# Side-chain swaps in a nanobody designed against a YdhG-like protein

The starting design was a 124-residue nanobody, modelled against a bacterial YdhG-like domain-containing protein. Its CDR2 loop lay against a target helix, CDR1 rested on neighbouring loops, and CDR3 reached from a pair of strands to the end of that helix. All structures and binding outcomes described here were predicted computationally, not measured.

Target sequence: MLEYLEKLPEKERIALDKLRSQVQSLVPMAEEGLSRGVPFYYYLGKRVVGFRSSKKHLSFFIMDGRVLKDFSDKLETFDHSSTVLRFTADKPLPEALIAQLVRARISEIDHQLTKKT

Starting nanobody sequence: EVQLVESGGGLVQPGGSLRLSCAASGFTFSNYVMSWVRQAPGKGLEWVAVILPVLGNTDYVDSVKGRFTISRDNAKKSLYLQMNSLRAEDTAVYYCARVKYKRGDNNGRAFDVRGQGTLVTVSS

In silico complex, binder last:
Amino acid sequence: MLEYLEKLPEKERIALDKLRSQVQSLVPMAEEGLSRGVPFYYYLGKRVVGFRSSKKHLSFFIMDGRVLKDFSDKLETFDHSSTVLRFTADKPLPEALIAQLVRARISEIDHQLTKKT
Amino acid sequence: EVQLVESGGGLVQPGGSLRLSCAASGFTFSNYVMSWVRQAPGKGLEWVAVILPVLGNTDYVDSVKGRFTISRDNAKKSLYLQMNSLRAEDTAVYYCARVKYKRGDNNGRAFDVRGQGTLVTVSS
């Protein structure tokens, strides 16, 4: 994660580092890793969220599960798909929205791990 | 050094209650999935209950659902098992266990540390 962020332009690095800090606060035991070259956080072996900087925008990924689809009504004013929220360093995602999405993804993972018993 | 120390076992009549405690030290307790497992005389280990760290979700083996409640107190680094409506088949040594999931591991019964156990005997 740090090696990825160090290569970014300053504004993008600051914006993603803030997002990184918020995810770490919400899921303190999350492990950092790469999924196909993209930085991701893992909770109990499952992908939670990932980040990327591109030429045109920043991306907040929730690649697994249904969180972004289930939140579609709350995301109508955001550039999104079923797997990504797109934003810019000048227009960061609201902290309350990020907290809701991350907790919803953690709830999905908890259900997956408890249902198989 | 990681340590898990169980207490609260004893002799109880059928239909009675016990509360097991587990004191954890040497690791960041609040970061880990915690579990209770038991071993009845002459038998293997049986997974009993699990509690997940972030949202506190729980699960139980079918034979104890509705009778046992797992809980945790992260500030006290403690795990608990409230056992109600105890039956003779609940007689076992009960172990507190720390669970470690890995990528691709779907077995919630895997653990890397357990305590010495506490004996629960349910007998008339």

Residues are numbered sequentially along each chain, without an antibody scheme. Each variant carried one swap and was compared with the reference, the best design up to that point.

## Valine in place of Asn57

Asn57 in CDR2 lay against the target's Asp110 and hydrogen-bonded to it. The valine variant was predicted to bind far less tightly than the starting design, which remained the reference. No reliable pose emerged, so its contacts could not be read. A branched, nonpolar side chain may have suited this polar spot poorly.

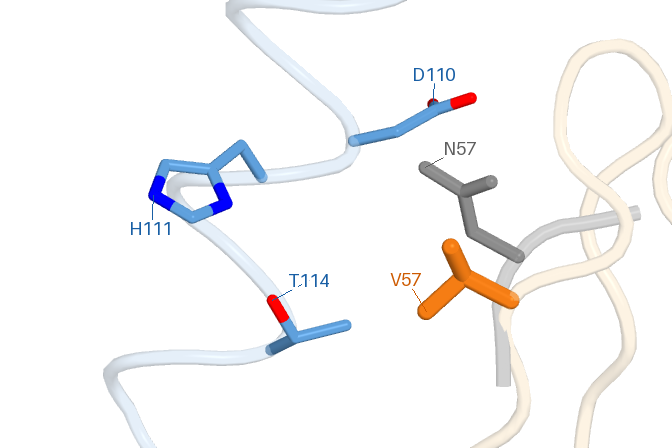
Valine (orange) in place of Asn57 (gray), with target residues Asp110, His111 and Thr114 (blue). These views use one predicted model apiece and draw its polar contacts as dashes; the text goes by what most predictions agree on, which may be fewer bonds.

## Aspartate in place of Gly108

Gly108 in CDR3 only grazed the target's Lys116. With aspartate there, the modelled nanobody bound more tightly, and this variant became the reference. Asp108 made no lasting target contact, but the binder's Pro53 gained packing and a backbone hydrogen bond with target Tyr43, and its Asn107 bonded to the backbone of target Gln112. Replacing a flexible glycine may have steadied the loop.

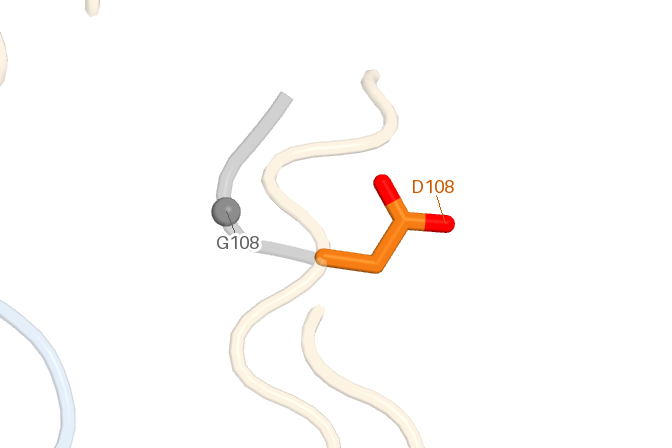
Aspartate in place of Gly108, with no target residue near enough to draw.

## Serine in place of Arg103

The binder's Arg103, in CDR3, rested on target Tyr42 and Gly45. Predicted binding with serine was essentially unchanged, and the reference was kept. Serine had no steady partner on the target, suggesting that the arginine's packing contributed little in this design.

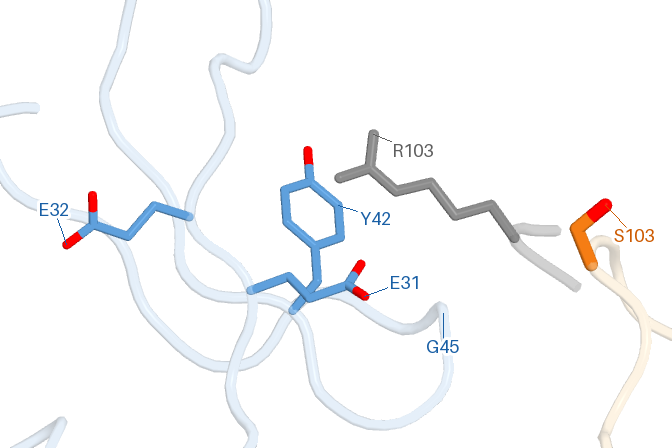
Serine in place of Arg103, with target Glu31, Tyr42 and Gly45.

## Glycine in place of Lys102

Lys102 in CDR3 made only glancing contact with target Gly45. With glycine, the nanobody ranked below the reference in predicted binding, so lysine stayed. Gly102 brushed target Leu44 and Gly45, while the binder's Pro53 lost its packing and hydrogen bond with target Tyr43. Since little direct contact was removed, a looser loop was a plausible cause.

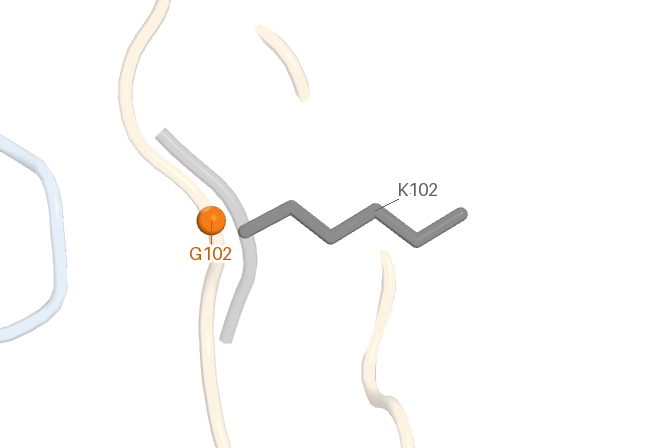
Glycine in place of Lys102, with no target residue within drawing range.

## Threonine in place of Ala110

Ala110 in CDR3 had no persistent contact with the target. With threonine, computed binding held steady, and the swap was not retained. Thr110 also stayed clear of the target, which probably explained the tolerance. Elsewhere, a backbone hydrogen bond formed between binder Asn106 and target Lys46, and the one between binder Pro53 and target Tyr43 disappeared.

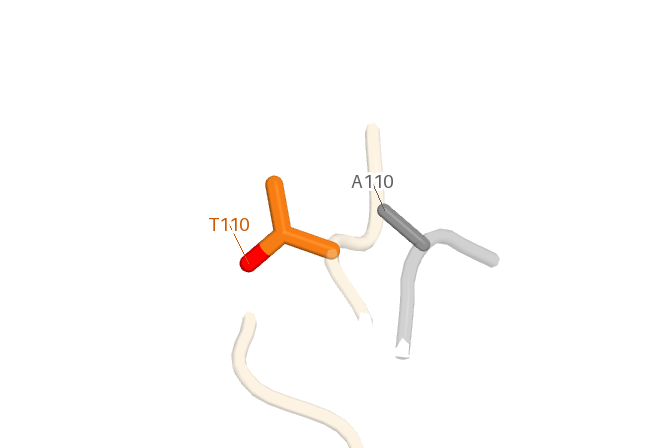
Threonine in place of Ala110, with no target residue close enough to show.

## Isoleucine in place of Phe111

Phe111 in CDR3 likewise lacked a steady target contact. Once isoleucine was introduced, the nanobody became a tighter predicted binder and the new reference, retaining Asp108. Ile111 did not engage the target either, and two hydrogen bonds were lost, from binder Pro53 to target Tyr43 and from binder Arg109 to the backbone of target Leu113. The contacts did not explain the gain.

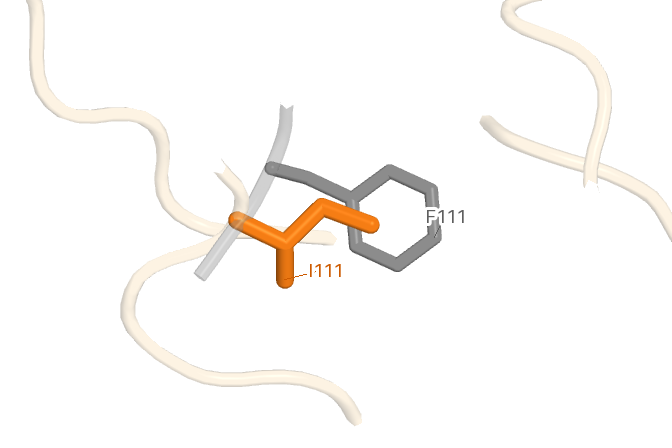
Isoleucine in place of Phe111, with no target residue near enough to draw.

## Tryptophan in place of Val54

Val54 in CDR2 nestled among the target's Met29, Tyr43 and Ile106. The tryptophan variant was predicted to bind far less tightly than the reference and was dropped. Trp54 touched the same three residues, but its neighbours suffered: Pro53 left target Met29, Leu55 left target Ile106, and Asn57 lost its hydrogen bond to target Asp110. The indole was probably too bulky for this hydrophobic site and displaced the loop.

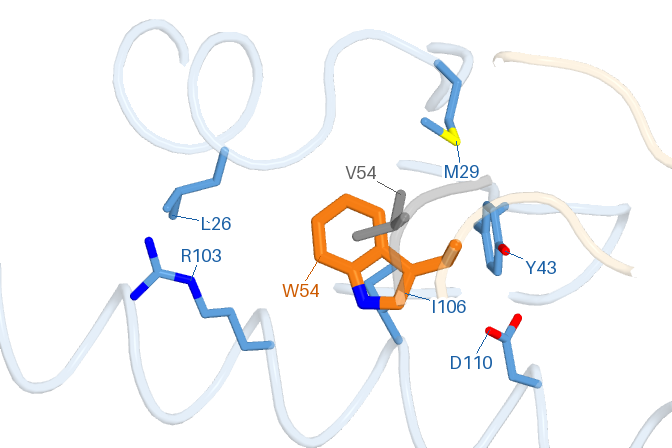
Tryptophan in place of Val54, with target residues including Met29, Tyr43 and Ile106.

## Valine in place of Leu52

Leu52 in CDR2 sat against target Leu44, Asp110 and Thr114. With valine there, the modelled nanobody bound much more loosely, and leucine was kept. Val52 still met Asp110 and Thr114 but no longer reached Leu44. Target Asp110 lost its hydrogen bond to binder Asn57, while gaining packing and a backbone hydrogen bond with binder Leu55. The shorter side chain seemingly failed to span the gap between the target's helix and its Leu44 loop.

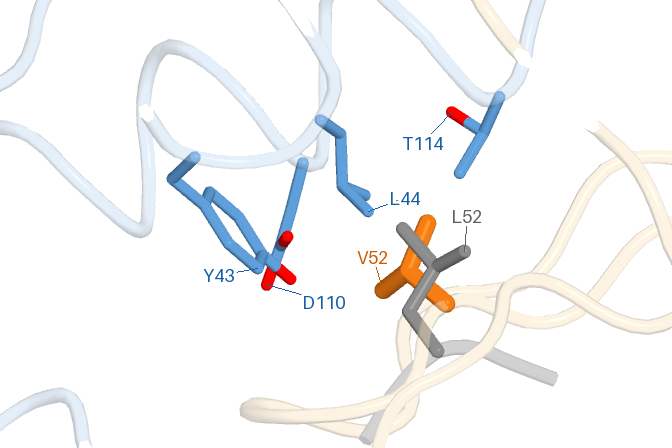
Valine in place of Leu52, with target Tyr43, Leu44, Asp110 and Thr114.

## Isoleucine in place of Arg103

In the current reference, binder Arg103 formed a salt bridge with target Glu31 besides resting on Tyr42 and Gly45. The prediction for isoleucine was weakened binding, so arginine stayed. Ile103 touched Glu31 and Tyr42 but could not pair charges. Binder Asn57 and Asn107 lost their hydrogen bonds to target Asp110 and Gln112, although binder Arg109 regained its bond to target Leu113. Because serine had been tolerated in an earlier reference, placing a branched, nonpolar group beside a carboxylate may have mattered more than losing the charge.

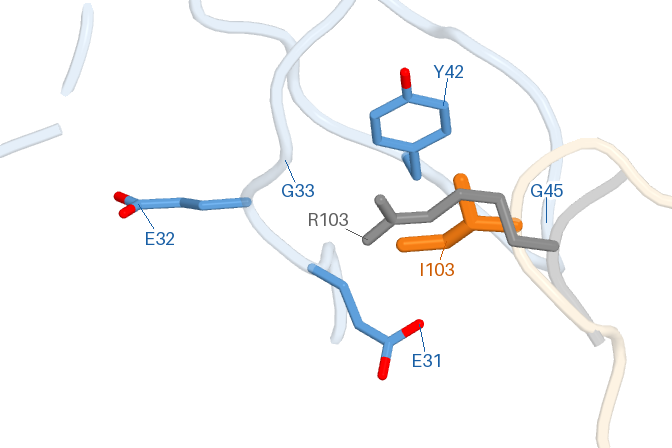
Isoleucine in place of Arg103, with target Glu31, Tyr42 and Gly45.

## Aspartate in place of Asn57

Binder Asn57 still touched and hydrogen-bonded to target Asp110. With aspartate, the nanobody ranked alongside the reference in predicted binding, and asparagine was retained. Asp57 stayed against Asp110 despite their like charges. Taken with the valine result, this suggested that shape and polarity counted for more here than the hydrogen bond itself.

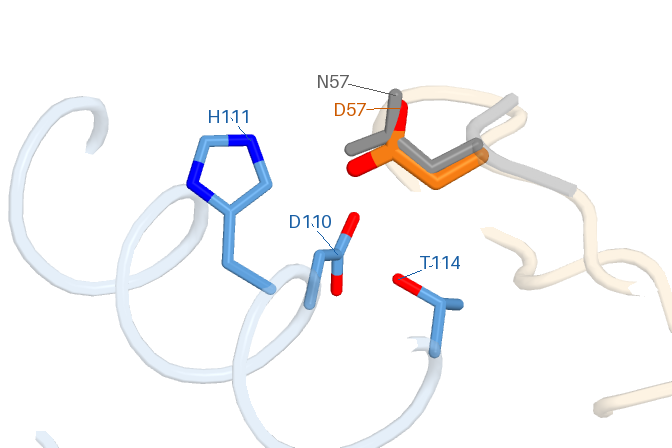
Aspartate in place of Asn57, with target Asp110, His111 and Thr114.

## Valine in place of Asn31

Asn31 in CDR1 leaned on target Met29. With valine, computed binding deteriorated, and the swap was discarded. Val31 kept the Met29 contact, but binder Pro53 stopped packing against target Tyr43, and target Asp110 lost its hydrogen bond to binder Asn57 while gaining contact with binder Leu55. The cost may therefore have come from a shift in the seating of CDR2.

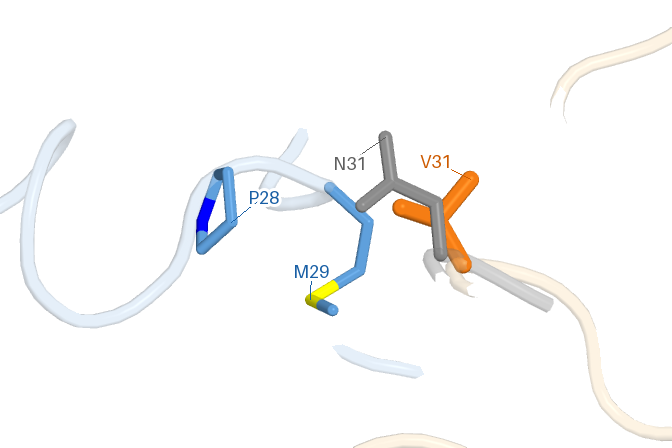
Valine in place of Asn31, with target Pro28 and Met29.

## Arginine in place of Asp105

Asp105 in CDR3 hydrogen-bonded through its backbone to target Lys46. Once arginine was introduced, predicted binding was neither tighter nor weaker, and the reference stood. Arg105 kept that bond, and binder Pro53 regained its bond to target Tyr43. The charge reversal was probably tolerated because the contact used the main chain.

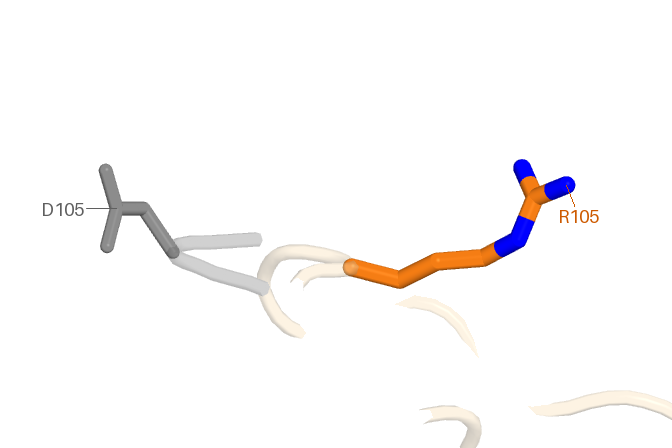
Arginine in place of Asp105, with the old binder overlaid on the new pose and no target residue near enough to draw.

## Phenylalanine in place of Leu52

Binder Leu52 bridged target Leu44 and the helix residues Asp110 and Thr114. The phenylalanine variant was predicted to bind more tightly and became the reference. Phe52 kept all three contacts and added target Leu113. Binder Pro53 bonded to target Tyr43 and binder Leu55 reached the target's Arg103, while binder Val54 left Tyr43 and binder Gly104 lost a backbone bond to target Gly45. The order of valine, leucine and phenylalanine suggested that this site rewarded fuller hydrophobic filling.

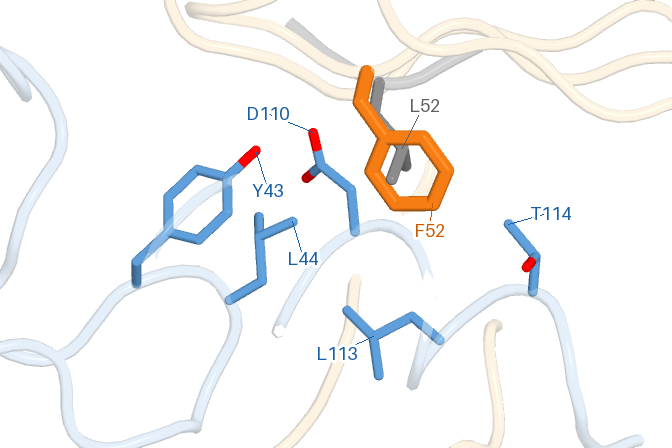
Phenylalanine in place of Leu52, with target Leu44, Asp110, Leu113 and Thr114.

## Glycine in place of Tyr101

Tyr101 in CDR3 lay across target Leu44 and Leu113. With glycine there, the modelled nanobody bound more loosely, so tyrosine stayed. Gly101 only skimmed target Leu44 and Gly45. Binder Gly104, Asn106 and Asn107 all lost hydrogen bonds to target Lys46, although binder Arg109 gained contact with target Thr117. The ring probably both covered the leucines and supported the rest of CDR3.

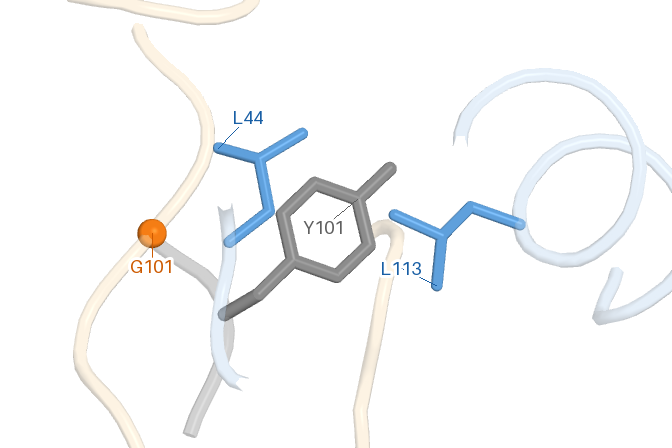
Glycine in place of Tyr101, with target Leu44 and Leu113.

## Phenylalanine in place of Tyr101

This swap removed only the hydroxyl from the binder ring that covered target Leu44 and Leu113. Predicted binding was about the same, and the reference was kept. Phe101 touched both leucines, implying that the ring mattered and the hydroxyl was dispensable.

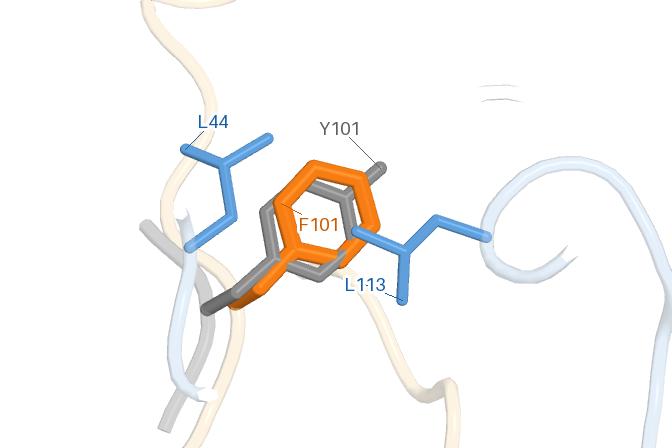
Phenylalanine in place of Tyr101, with target Leu44 and Leu113.

## The resulting design and the target's preferences

The best design carried phenylalanine in place of Leu52, aspartate in place of Gly108 and isoleucine in place of Phe111. It ranked far above the start in predicted binding, and its interface was modelled with confidence.

Final nanobody sequence: EVQLVESGGGLVQPGGSLRLSCAASGFTFSNYVMSWVRQAPGKGLEWVAVIFPVLGNTDYVDSVKGRFTISRDNAKKSLYLQMNSLRAEDTAVYYCARVKYKRGDNNDRAIDVRGQGTLVTVSS

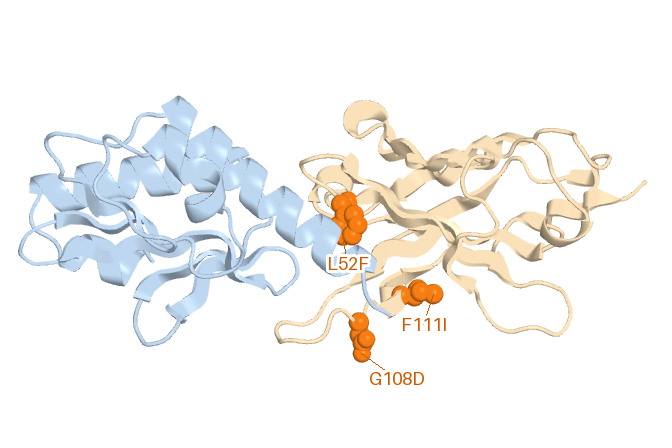
The whole final complex, with the target pale blue, the nanobody pale orange and the side chains that differ from the start as orange spheres.

The predictions favored aromatic rings at binder positions 52 and 101, covering target Leu44 and Leu113: phenylalanine at the first, and tyrosine or phenylalanine at the second. They also favored a compact hydrophobic residue at binder position 54, against target Met29 and Ile106, and a small polar one at 57, beside target Asp110. Asparagine was preferred to valine at binder position 31, while arginine or serine served at 103. CDR3 held target Lys46 largely through its backbone, and aspartate at 108 and isoleucine at 111 helped without steady target contacts of their own.

The swaps to avoid, by the same predictions, were tryptophan at binder position 54, a shorter side chain at 52, glycine at 101 or 102, and branched nonpolar residues at 31, 57 or 103.